# Reviewing a nanobody interface with the AGAP1 Arf-GAP domain

A helical tryptophan, set among aliphatic side chains, marks this site on the Arf-GAP domain of Xenopus laevis Arf-GAP with GTPase, ANK repeat and PH domain-containing protein 1. All structures and binding outcomes here were computed, not measured.

Target: ALALQSIRNLPGNSHCVDCDAQSPDWASLNLGALMCIECSGIHRNLGTHLSRVRSLDLDDWPPELIKVMSAIGNELANSVWEGSSQGHVKPCSESPREEKERWIRAKYEQRLFLSPLPCRD

Starting nanobody: QVQLVETGGGLVQPGGSLRLSCTASGFDFSISFLHWVRQAPGKGLEWLSGIFPGAGFTFYADSVKGRFTISRDNAKNTLYLQMNSLQPDDTAVYFCAKAKSLSSPGEIAYWGQGTQVTVSS

Backbone model:
Amino acid sequence: ALALQSIRNLPGNSHCVDCDAQSPDWASLNLGALMCIECSGIHRNLGTHLSRVRSLDLDDWPPELIKVMSAIGNELANSVWEGSSQGHVKPCSESPREEKERWIRAKYEQRLFLSPLPCRD
Amino acid sequence: QVQLVETGGGLVQPGGSLRLSCTASGFDFSISFLHWVRQAPGKGLEWLSGIFPGAGFTFYADSVKGRFTISRDNAKNTLYLQMNSLQPDDTAVYFCAKAKSLSSPGEIAYWGQGTQVTVSS
């Protein structure tokens, strides 16, 4: 309960990692990030190899998952995953679901916005 | 003091498989971005693979995608590289490496001593 509230208060966690929807209540365990319900549904369609979705409202969170979520958060996650928009426009909370899905797939399936890693060539 | 120790190298025939291990200490393993890098005789460093914290995303250089699998066991503070379908040009010293911080995952700050892998008939 208190640990989950601390997660909600991390930098960037007041808004969905993929859009600007306020007060996201869904986690991606792979990203260490919080999402709104609509974006979480799109993440579920990506498959668990890309995004394992879990509600913050569950009573029993394993301590190691709390540790990882507490160490990352939306701001840090996006410093990796949204290094450059490559000319794409990030959706907002009111954007059509199809635009959110295009953005989310470009971001995580295609890795189009990824910040540089060592010698990726 | 950050320490990374690679084991599991050796001689293997073409087409064979090998699993490298990297035992880590002196830092919080479960929330670290970790890498495998190799250096073939007379060549520069070649980044192979990286793994995001926790249950996180994996990243691969095109040269090893589909043949190599990075994984981690946070309970044992151990990083793994499963290498399949090995060929003579995979012969190299293989290094385990740690990023400087999560906010700079492409900046490698800590290296192991390396383990030799030789692929020869």

Numbering is sequential along each chain, without antibody conventions. Initially, the binder's CDR2 residues F57 and F59 lay against that tryptophan, target W81. In CDR1, binder D28 formed a salt bridge with target K67, while framework W47 met the target loop around P118. Each variant was built on and compared with the parent, the best design up to that point.

## I31T + G54L + A55N + L102M

With these changes, predicted binding weakened slightly. In CDR2, L54 reached target V68 and I72, and in CDR3, M102 kept target L76 while adding a backbone hydrogen bond to S79. The smaller T31 in CDR1 lost target K67, which may have offset those gains.

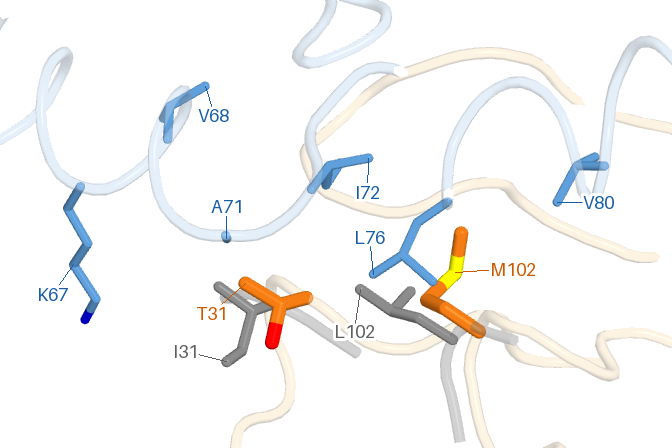
L102M and I31T near target K67, A71 and L76, with old side chains gray, new ones orange and target residues blue. Here and below, any dashes link polar atoms that lie close in one sampled model; the text counts only contacts that most of the models share.

## G54L + S103A + G106F

The predicted outcome was a large loss of binding. The original residues had only grazed the target: G54 at V68, S103 at L76 and S79, and G106 at P116 to P118. The variant had no reliable placement, so contacts could not explain the loss.

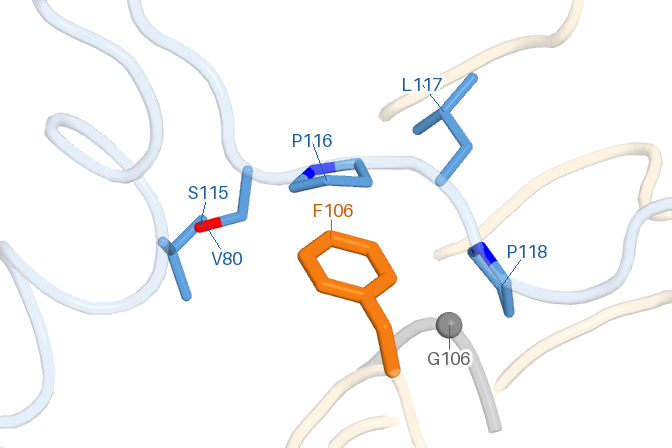
G106F beside target V80 and S115 to P118.

## S103A

Alone, S103A was predicted to do little to binding. Alanine brushed target L76 and S79 as serine had, suggesting that this CDR3 hydroxyl was dispensable. The parent stayed unchanged.

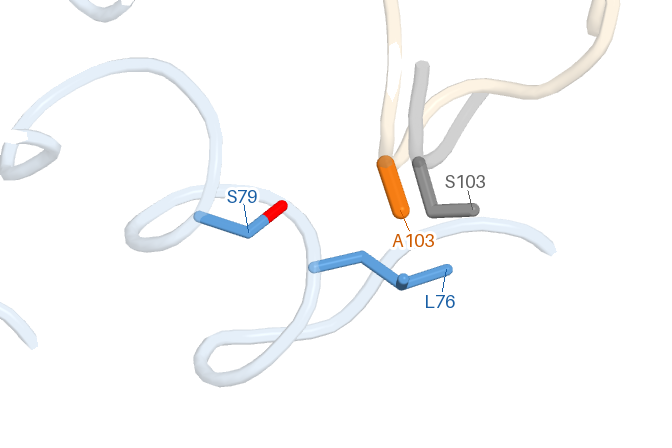
S103A beside target L76 and S79.

## I31E + F33M + F57I + F59W

With this set, modelled binding weakened sharply, and no dependable pose emerged. Both phenylalanines on target W81 had been reshaped, and a charge had replaced the isoleucine against target K67 and A71. Disrupted hydrophobic packing was plausible, though no change was isolated.

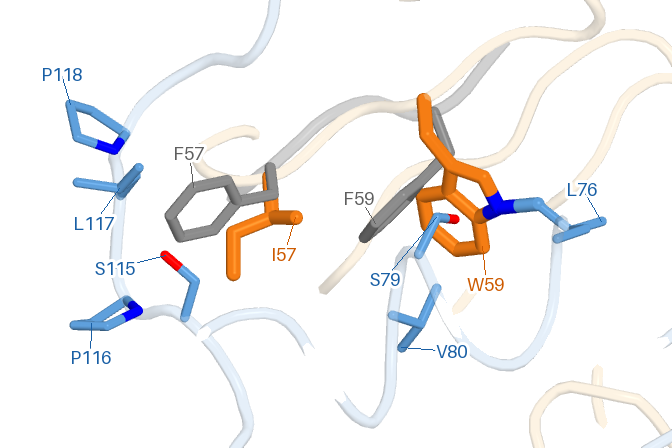
F57I and F59W, with the parent superimposed on the variant, near target L76, V80 and L117.

## S30L + G54L + S104H

The outcome was a predicted gain in binding, and this variant became the parent. In CDR1, L30 rested against target K67, while L54 covered target V68 and I72, where serine and glycine had offered little. H104 made no lasting contact. The leucines probably helped by burying helical surface, although G54L had also appeared in two losing combinations.

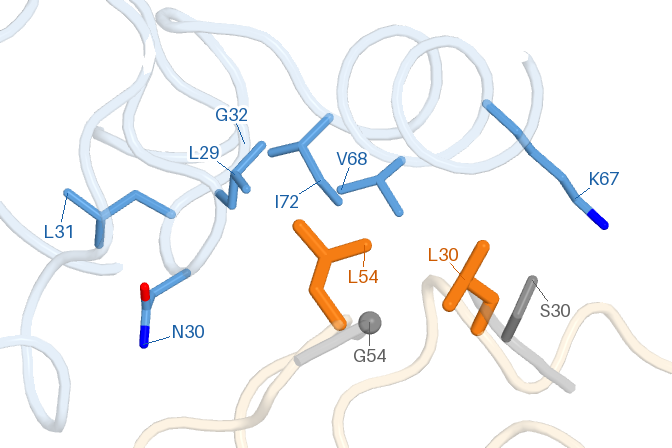
G54L and S30L near target K67, V68 and I72.

## L34M + F52G + S103A + G106F

This combination was predicted to enhance binding and was carried forward. F52G removed CDR2 contacts with target L31, V80 and W81, while F106 in CDR3 settled onto target L117 and P118. The binder shifted, bringing its L30 against target E64 and V68. M34 stayed off the interface and A103 remained peripheral.

An aromatic ring suits a leucine and proline surface, but G54L + S103A + G106F had fared badly earlier. The benefit therefore seemed to depend on context, perhaps on room freed by F52G.

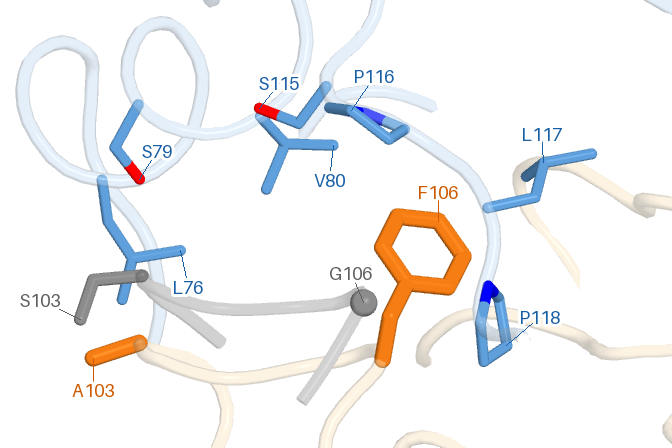
G106F and S103A near target L76, S79, L117 and P118.

## L30I + G52F + A55I + H104S

With these changes, expected binding fell steeply. Binder I55 reached target L29, N30 and R52, and the restored F52 met target L31. However, I30 lost target V68, and binder F59, L102 and P105 lost target R111, L76 and V80, respectively. Added CDR2 bulk may have unsettled the wider interface.

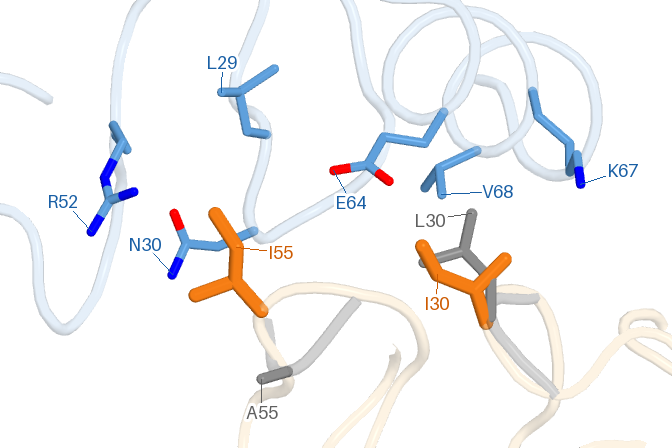
L30I and A55I near target L29, N30, R52, E64 and V68.

## L54M + A55N + L102F

The computed outcome was a large loss of binding, with no trustworthy pose. In the parent, L54 had fitted against target L65 and V68, and L102 against target A71 and L76. Longer or bulkier replacements may have suited these helical surfaces poorly, but A55N could also have contributed.

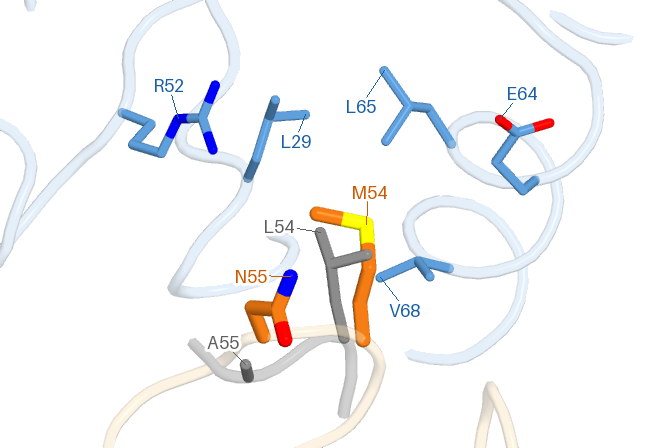
L54M and A55N near target R52, L65 and V68.

## L30S + L54G + F106L

These changes were predicted to reduce binding greatly, and the variant could not be placed reliably. They removed both leucines from around target V68 and the ring from target L117 and P118, so lost nonpolar coverage was a likely cause.

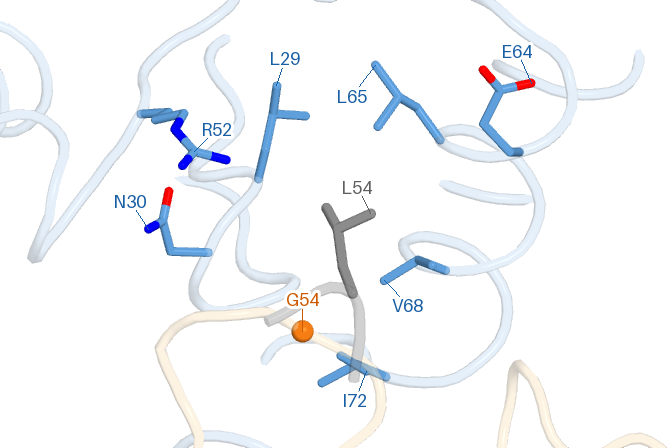
L54G near target L65, V68 and I72.

## G56T + F59Y + F106Y

With this set, predicted binding dropped sharply and the pose was uncertain. Binder G56 had made a backbone hydrogen bond to target N30, which a branched residue might distort. The tyrosines also added hydroxyls to rings that had faced target W81, L117 and P118, where burying polar groups could be costly.

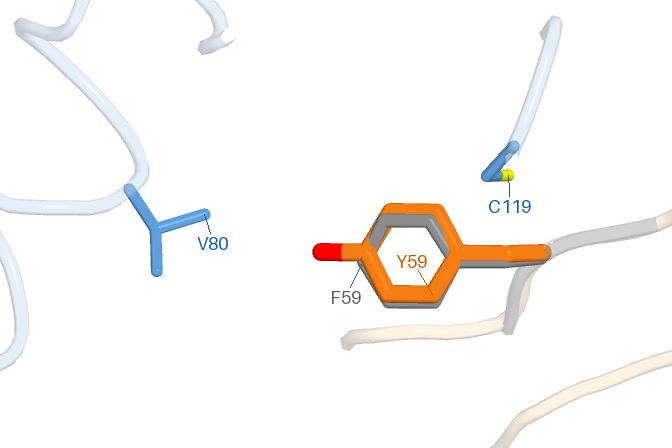
F59Y, with the parent superimposed on the variant, near target V80 and C119.

## L54F

The outcome of L54F was a predicted loss of binding. The ring kept target L65 and V68 and added L29, but binder I31, P53 and L102 lost target V68, I72 and L76, respectively. Phenylalanine appeared too large to fit without displacing other contacts.

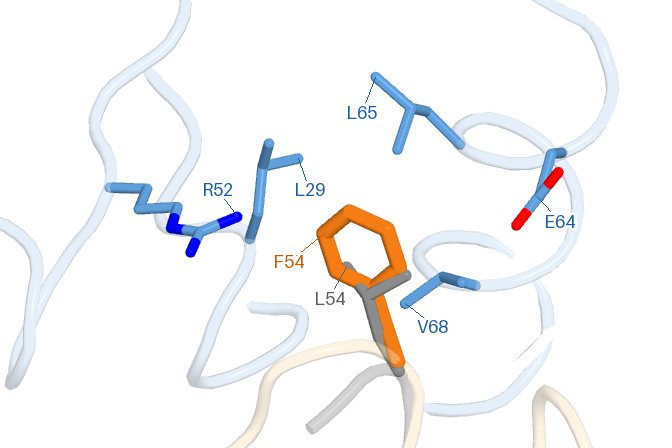
L54F beside target L29, L65 and V68.

## G56L

G56L was predicted to reduce binding severely. The backbone hydrogen bond to target N30 disappeared, and leucine only skimmed target N30, H49 and R52. Neighbouring binder F57 also lost N30. Glycine probably allowed a close approach or backbone shape that leucine could not match.

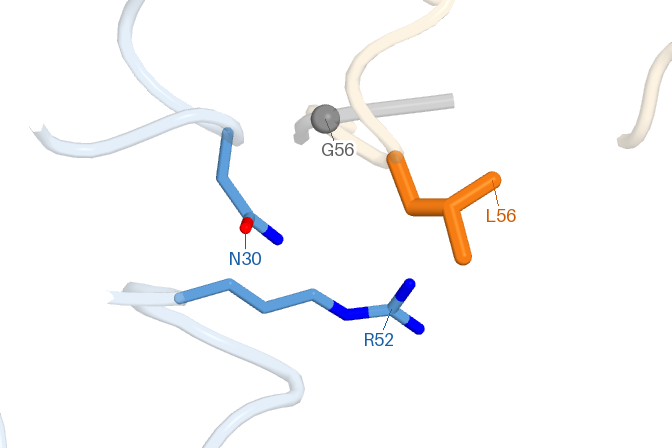
G56L beside target N30 and R52.

## D28E

With D28E, modelled binding held steady, and the parent was retained. Glutamate preserved the salt bridge to target K67, suggesting that the flexible lysine accommodated either length of acid.

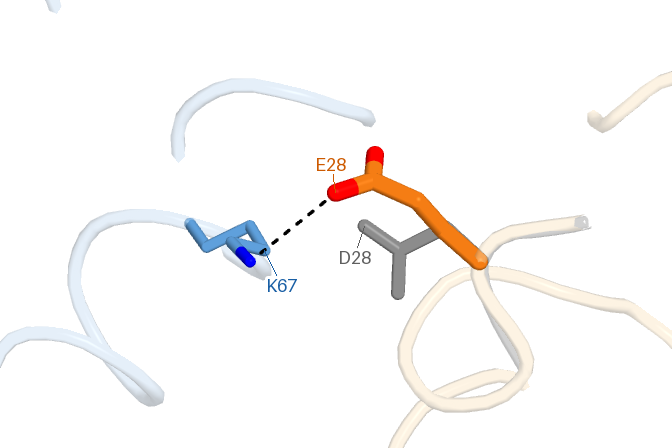
D28E beside target K67.

## D28Y + P53F + G56T + T58D

The predicted outcome was a large loss of binding, without a credible pose. D28Y removed the charge paired with target K67. The CDR2 changes replaced residues that had touched target I72 and made backbone hydrogen bonds to N30 and R111. Their individual effects could not be separated.

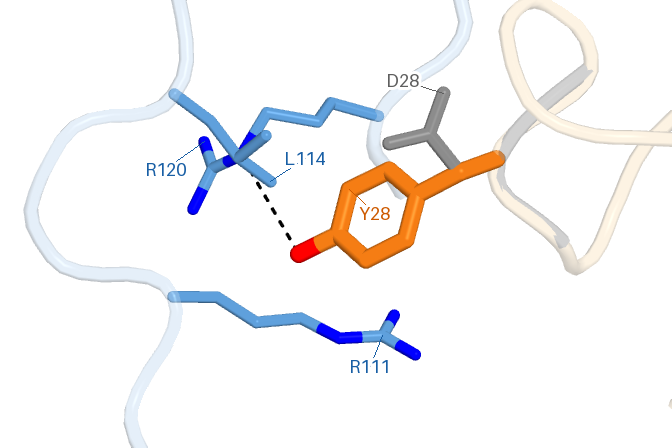
D28Y, with the parent superimposed on the variant, near target R111, L114 and R120.

## A99G

A99G was predicted to enhance binding and was kept. Neither residue at this CDR3 position made lasting target contact, but binder F106 gained target V80. Glycine may have let the loop settle differently. D28E had produced that same contact without benefit, so the contacts did not fully explain the gain.

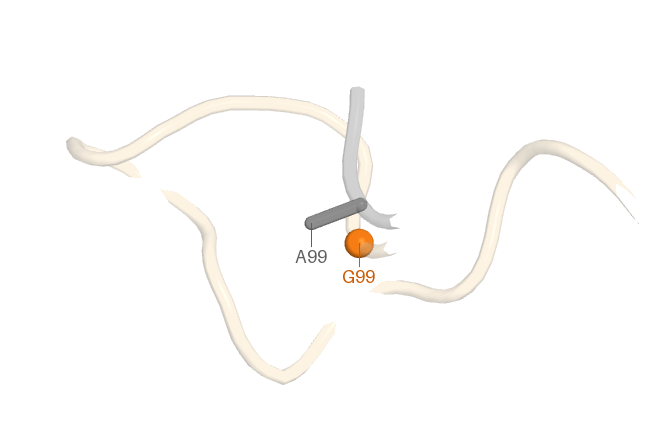
A99G in the binder, with no target residue close enough to draw.

## S30L + L34M + F52G + G54L + A99G + S103A + S104H + G106F

The best design carried these changes. Its predicted binding was far better than the starting nanobody's, with moderate confidence in the modelled interface.

Final nanobody: QVQLVETGGGLVQPGGSLRLSCTASGFDFLISFMHWVRQAPGKGLEWLSGIGPLAGFTFYADSVKGRFTISRDNAKNTLYLQMNSLQPDDTAVYFCAKGKSLAHPFEIAYWGQGTQVTVSS

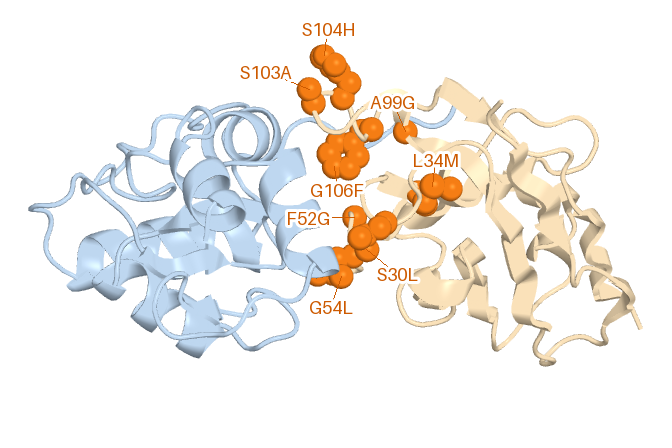
The whole final complex, with the target pale blue, the binder pale orange and side chains that differ from the start as orange spheres.

The predictions favored a largely hydrophobic interface, with binder F57 and F59 on target W81, and binder F106 and W47 on target L117 and P118. Along the target helix from E64 to I72, they favored aliphatic residues at binder 30, 31 and 54, with either acid at 28 facing target K67. The best design also retained P53 on target I72, L102 on target A71 and L76, and backbone hydrogen bonds from G56 and T58 to target N30 and R111.

Glycine was favored at binder 56 and 99, and at 52 in combination with other changes. The clearest things to avoid were phenylalanine at 54 and leucine at 56. Replacing the interface phenylalanines at 57, 59 or 106 was also disfavored, although that evidence came only from combined changes.